# Side-chain swaps at the interface of an antibody Fv and a bacterial toxin

The target is a bacterial toxin: MDPVILGSARKHGISDDDMLHAYRNPIRVFDLDDLIMLVGPDESARLVEIGVAGSEGVDFIVHAMTARRRFLE

The starting Fv, numbered sequentially along each chain, is: VH: QVQLQESGPGLVKPSQTLSLTCSFSGFSLSSIGMGVGWIRQPSGKGLEWLAHIDYADEKEYNPSLKSRLTISKDTSKNQVSLKITSVTAADTAVYFCAHDDLRHLDREYWGQGTLVTVSS VL: DIQMTQSTSSLSASVGDRVTITCRASQSIDKDLNWYQQKPGKAVKLLIYYASRLGSGVPSRFSGSGSGTDYTLTISSLQQEDFATYFCQQDASLPLTFGQGTKLEIK

All structures and outcomes described here come from computational prediction, and none from an assay.

## CDR-H1, CDR-H2 and CDR-L3

The first variant combines I to V at heavy-chain position 32 with Y to R at heavy-chain position 55, and the predicted verdict is destabilizing for binding. In the starting template, heavy-chain I32 rests against target L32 and F71, while heavy-chain Y55 hydrogen-bonds to target R68. The variant cannot be placed reliably, so its contacts are unknown and neither swap can be singled out. The template is unchanged.

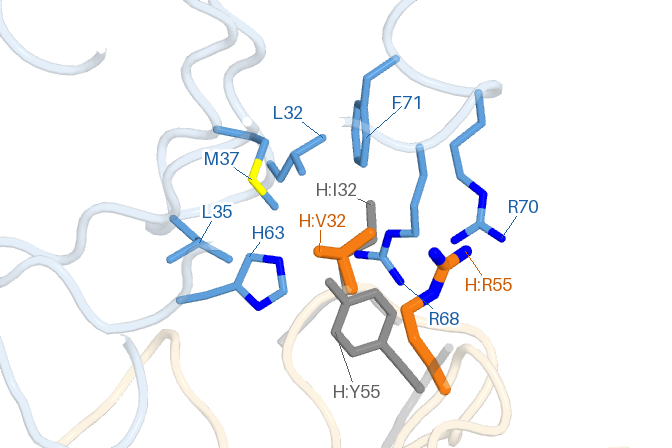
I to V at heavy-chain position 32 and Y to R at 55, with old side chains gray, new ones orange and target residues, including L32, R68 and F71, blue. In every panel, a dashed line is a polar contact in that particular model; the text goes by what most predictions agree on, which may be fewer bonds.

With D to L at light-chain position 91, the modelled complex seems far more tightly bound. Both side chains only graze target G7 and S8, and heavy-chain I32 loses its contact with target F71, so the contacts do not explain the gain. Plausibly, the swap removes the cost of partly burying an unpaired carboxylate. This variant becomes the template.

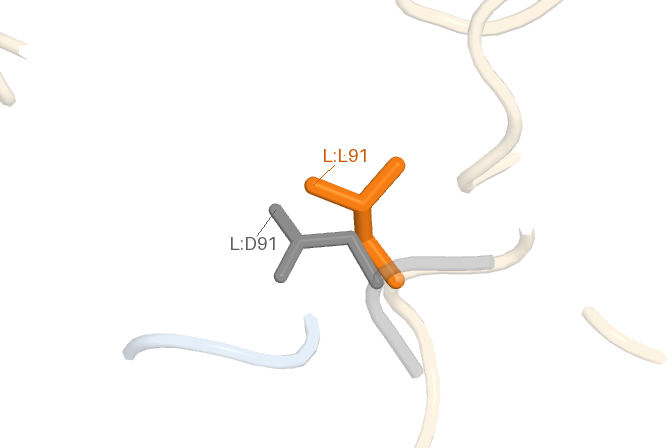
D to L at light-chain position 91, with no target residue near enough to be drawn.

As a result of I to V at heavy-chain position 32 alone, predicted affinity is essentially neither gained nor lost. Isoleucine packs against target L32, whereas the shorter valine only brushes target L32 and L35. That packing appears to matter little, which suggests that the swap at position 55 caused the first variant's loss. The template keeps isoleucine.

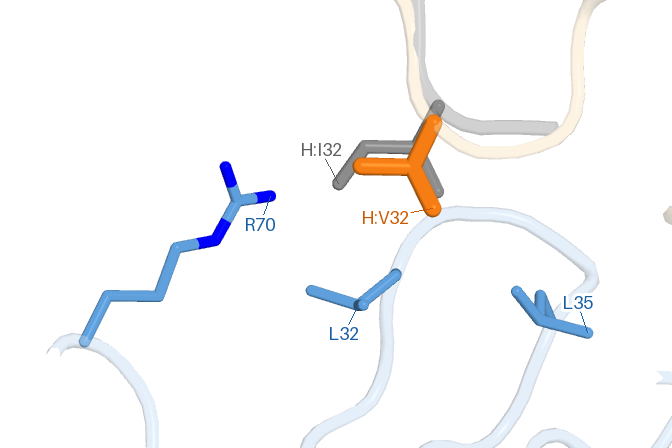
I to V at heavy-chain position 32, near target L32, L35 and R70.

## CDR-L1, CDR-L2 and the acidic residues of CDR-H2

After D to R at light-chain position 30 and R to Y at light-chain position 53, predicted affinity is higher. Light-chain D30 has no consistent partner, but R30 forms a salt bridge with target D16 and lies against target R10 despite their like charges. Light-chain Y53 packs against target E56 and F60, giving up the arginine's salt bridge to E56, hydrogen bond to the S55 backbone and contact with V58. The new salt bridge may drive the gain, although the swaps are not separated. Both enter the template.

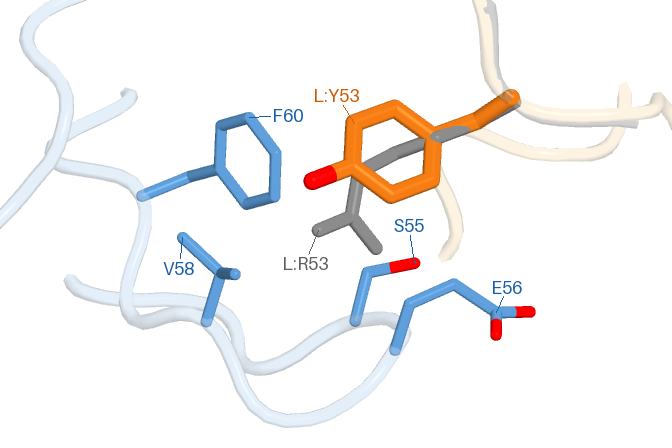
R to Y at light-chain position 53, beside target S55, E56, V58 and F60.

For E to D at heavy-chain position 60 with D to N at light-chain position 32, the computed verdict is strongly destabilizing for binding. Either acid at position 60 pairs with target K11. Light-chain N32 retains the hydrogen bond to the target G7 backbone and adds contact with L6, while heavy-chain H104 stops packing against target D34. These small shifts hardly account for the loss, which may reflect the removal of a negative charge near target R10. Neither swap is kept.

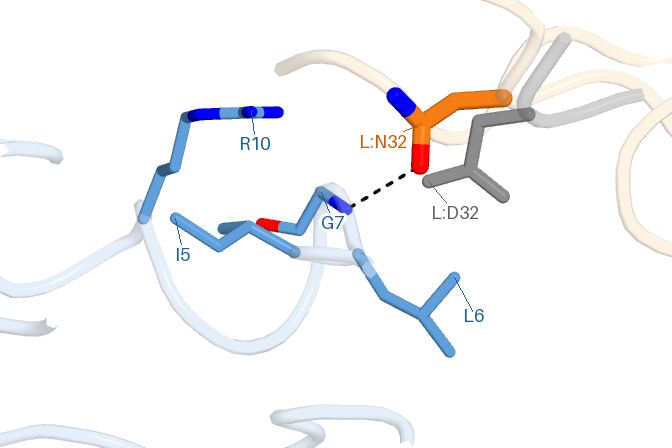
D to N at light-chain position 32, beside target I5, L6, G7 and R10.

With E to T at heavy-chain position 58, the modelled complex seems more loosely bound. Glutamate forms a salt bridge with target K11 and a hydrogen bond with target H12, whereas threonine scarcely reaches either. A short, neutral side chain apparently cannot replace the carboxylate, and the template retains glutamate.

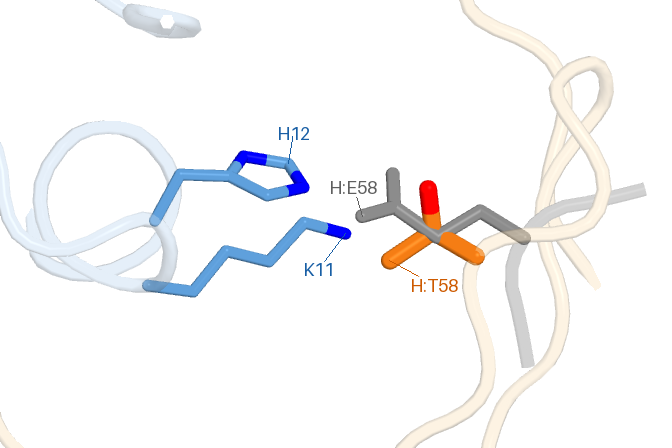
E to T at heavy-chain position 58, opposite target K11 and H12.

## CDR-H3 and CDR-L2 around target F60

As a result of E to Y at heavy-chain position 60 and L to W at heavy-chain position 105, much predicted affinity is lost. In the template, heavy-chain E60 pairs with target K11, and heavy-chain L105 sits against target L6, F60 and V62. No dependable arrangement emerges for the variant. Tryptophan may be too large for this hydrophobic patch, and tyrosine cannot supply the salt bridge, but their shares are unknown. The template stands.

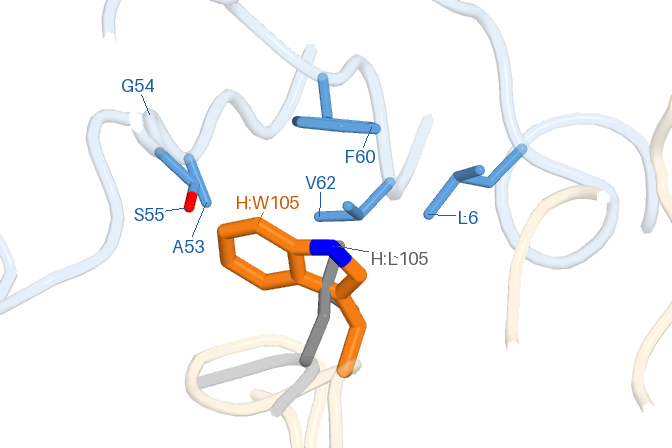
L to W at heavy-chain position 105, among target residues including L6, F60 and V62.

After R to G at light-chain position 30 and Y to Q at light-chain position 53, expected affinity is far lower. The binding geometry becomes uncertain, leaving only the template's contacts as a guide. Glycine cannot reproduce the arginine's salt bridge to target D16 and may loosen the loop, while glutamine lacks the ring that covers target E56 and F60. Either could contribute, and both are set aside.

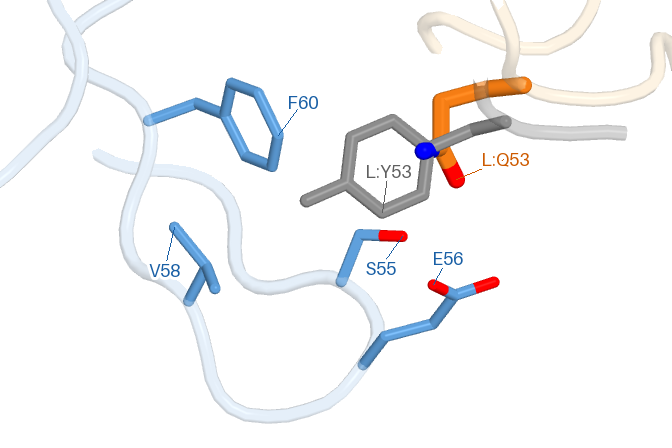
Y to Q at light-chain position 53, beside target S55, E56, V58 and F60.

For E to D at heavy-chain position 60 with L to I at heavy-chain position 105, the predicted verdict is stabilizing for binding. Aspartate preserves the salt bridge to target K11, and isoleucine keeps the leucine's contacts with target L6 and F60 but not V62. No added contact explains the gain, though the shorter acid or the differently branched side chain may fit more comfortably. Both swaps join the template.

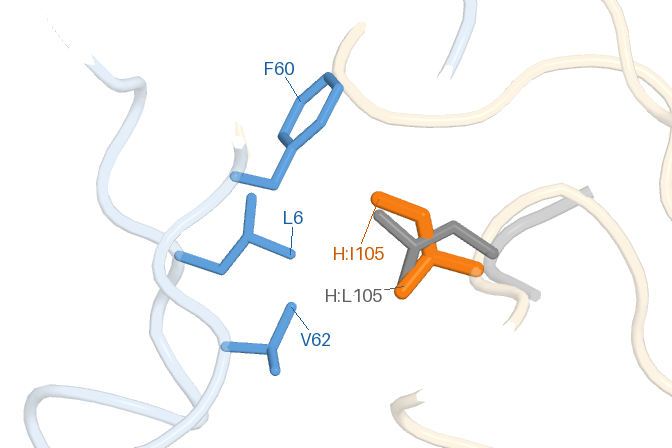
L to I at heavy-chain position 105, with target L6, F60 and V62.

With Y to R at light-chain position 53, the modelled complex seems about as tightly bound. Tyrosine here lies against target E56, V58 and F60; arginine also covers the latter two and forms a salt bridge with E56. Their near equivalence suggests that the earlier gain at light-chain positions 30 and 53 comes mainly from R30. Tyrosine stays in the template.

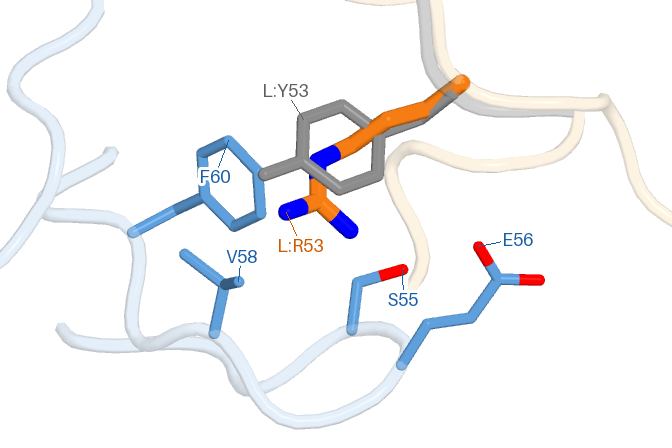
Y to R at light-chain position 53, beside target S55, E56, V58 and F60.

## Contacts around target G7, S55 and K11

As a result of D to N at light-chain position 32 and A to K at light-chain position 92, predicted affinity falls sharply. Position 32 keeps its hydrogen bond to the target G7 backbone, and position 92 only skims G7 with either side chain, though heavy-chain H104 again loses its packing against target D34. The cause may be electrostatic, since both swaps make the binder more positive near target R10. Neither is carried forward.

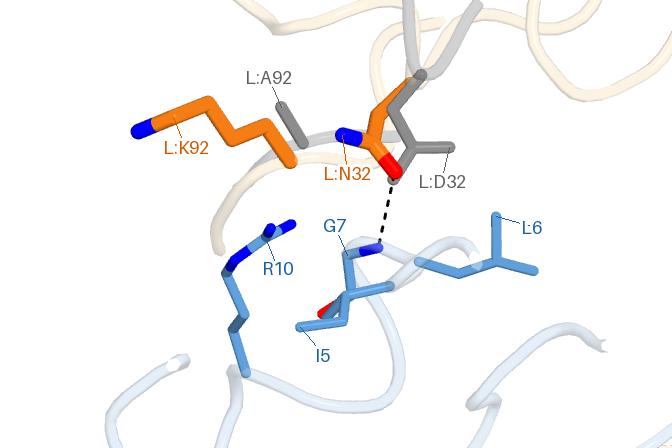
D to N at light-chain position 32 and A to K at 92, near target I5, L6, G7 and R10.

After I to V at heavy-chain position 32 and Y to W at light-chain framework position 49, computed affinity is about the same. Valine here maintains contact with target L32. Tryptophan trades the tyrosine's hydrogen bond to target S55 for packing and still meets target F60. Heavy-chain I105 gains contact with target V62, while heavy-chain H104 loses its packing against target D34, so that loss alone probably does not explain the earlier large drops. The template is unchanged.

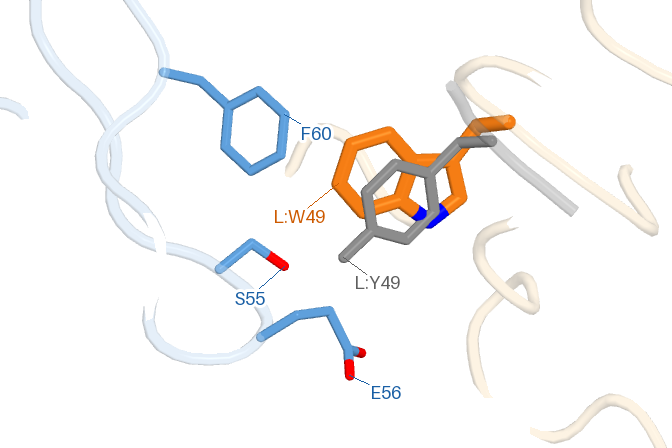
Y to W at light-chain position 49, beside target S55, E56 and F60.

For D to E at heavy-chain position 60 with Y to F at light-chain position 53, the predicted verdict is roughly neutral for binding. The salt bridge to target K11 fades to a marginal contact, while phenylalanine covers target E56, V58 and F60 as tyrosine does. Unless the effects cancel, neither this salt bridge nor the hydroxyl is critical, and heavy-chain I105 is the likelier source of the gain it shares with D60. Neither swap is adopted.

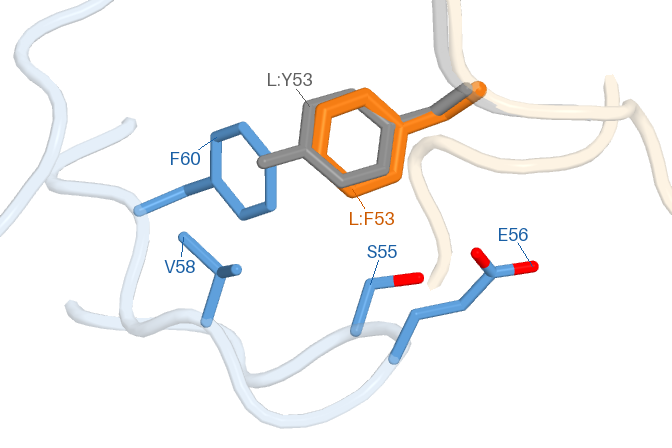
Y to F at light-chain position 53, beside target S55, E56, V58 and F60.

With D to N at light-chain position 32 and L to Y at light-chain position 91, the modelled complex seems far more loosely bound. Asparagine keeps the hydrogen bond to the target G7 backbone, and tyrosine reaches target L6 where leucine only grazes G7 and S8. The contacts thus offer no clear cause. The ring may crowd the site, but every variant carrying light-chain N32 fares much worse, which implicates the lost charge without isolating it. The template stands.

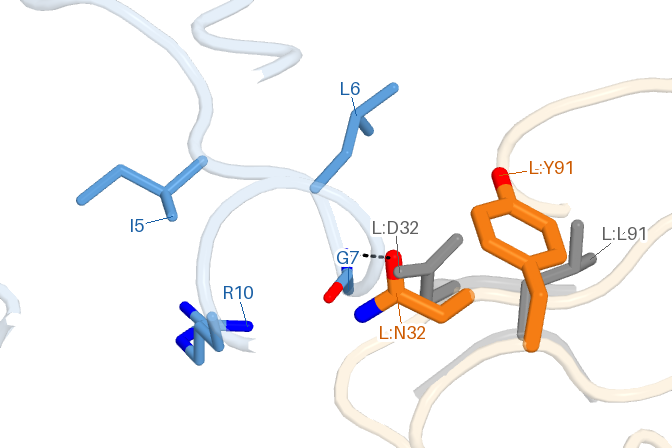
D to N at light-chain position 32 and L to Y at 91, near target I5, L6, G7 and R10.

As a result of E to D at heavy-chain position 58 and L to A at light-chain position 91, little predicted affinity is gained or lost. Aspartate retains the salt bridge to target K11 and the hydrogen bond to H12, giving up only the packing against H12. Alanine, like leucine, hardly meets target G7 and S8, supporting the idea that position 91 benefits chiefly from losing its aspartate. The template is retained.

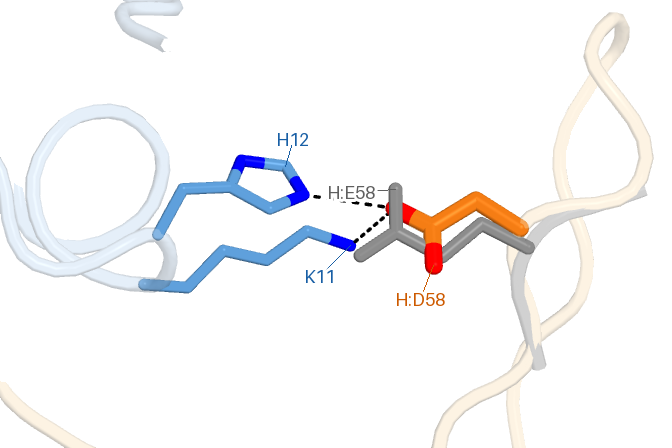
E to D at heavy-chain position 58, opposite target K11 and H12.

## The interface as a whole

The best design carries light-chain R30, Y53 and L91 with heavy-chain D60 and I105. It is predicted to bind far better than the starting Fv, through a confidently modelled interface.

Its sequence is: VH: QVQLQESGPGLVKPSQTLSLTCSFSGFSLSSIGMGVGWIRQPSGKGLEWLAHIDYADEKDYNPSLKSRLTISKDTSKNQVSLKITSVTAADTAVYFCAHDDLRHIDREYWGQGTLVTVSS VL: DIQMTQSTSSLSASVGDRVTITCRASQSIRKDLNWYQQKPGKAVKLLIYYASYLGSGVPSRFSGSGSGTDYTLTISSLQQEDFATYFCQQLASLPLTFGQGTKLEIK

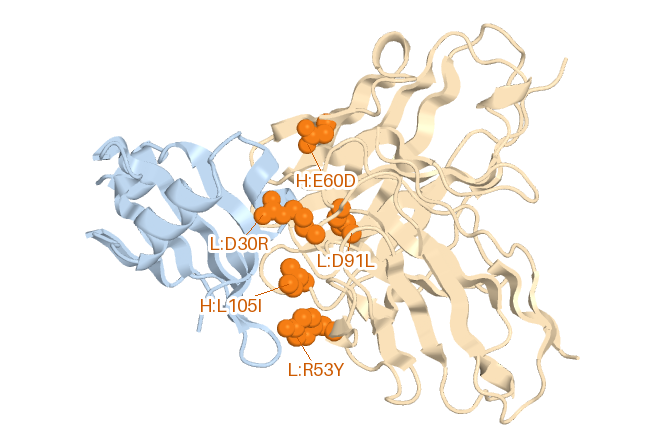
The whole final complex, with the target pale blue, the binder pale orange and side chains that differ from the start as orange spheres.

The predictions favor hydrophobic cover for the target's V4, L6, V58, F60 and V62, supplied by aliphatic heavy-chain L102 and I105 and aromatic light-chain Y49, Y50 and Y53. Light-chain position 53 also accepts phenylalanine or arginine, and position 49 appears to tolerate tryptophan.

Around this patch they favor complementary charge: arginine at light-chain position 30 for target D16, aspartate at light-chain position 32 near target G7 and R10, and an acid at heavy-chain position 58 for target K11 and H12, with a less critical one at 60. Light-chain position 91 suits leucine or alanine. Heavy-chain Y55 hydrogen-bonds to target R68, and heavy-chain R103 and H104 engage target D33 and D34, although those two, like heavy-chain L102 and light-chain Y50, are never varied.

The clearest things to avoid are aspartate at light-chain position 91 and loss of the acid at heavy-chain position 58. On evidence from paired swaps only, the predictions also disfavor asparagine at light-chain position 32 and, less certainly, glycine at light-chain position 30, arginine at heavy-chain position 55 and tryptophan at heavy-chain position 105.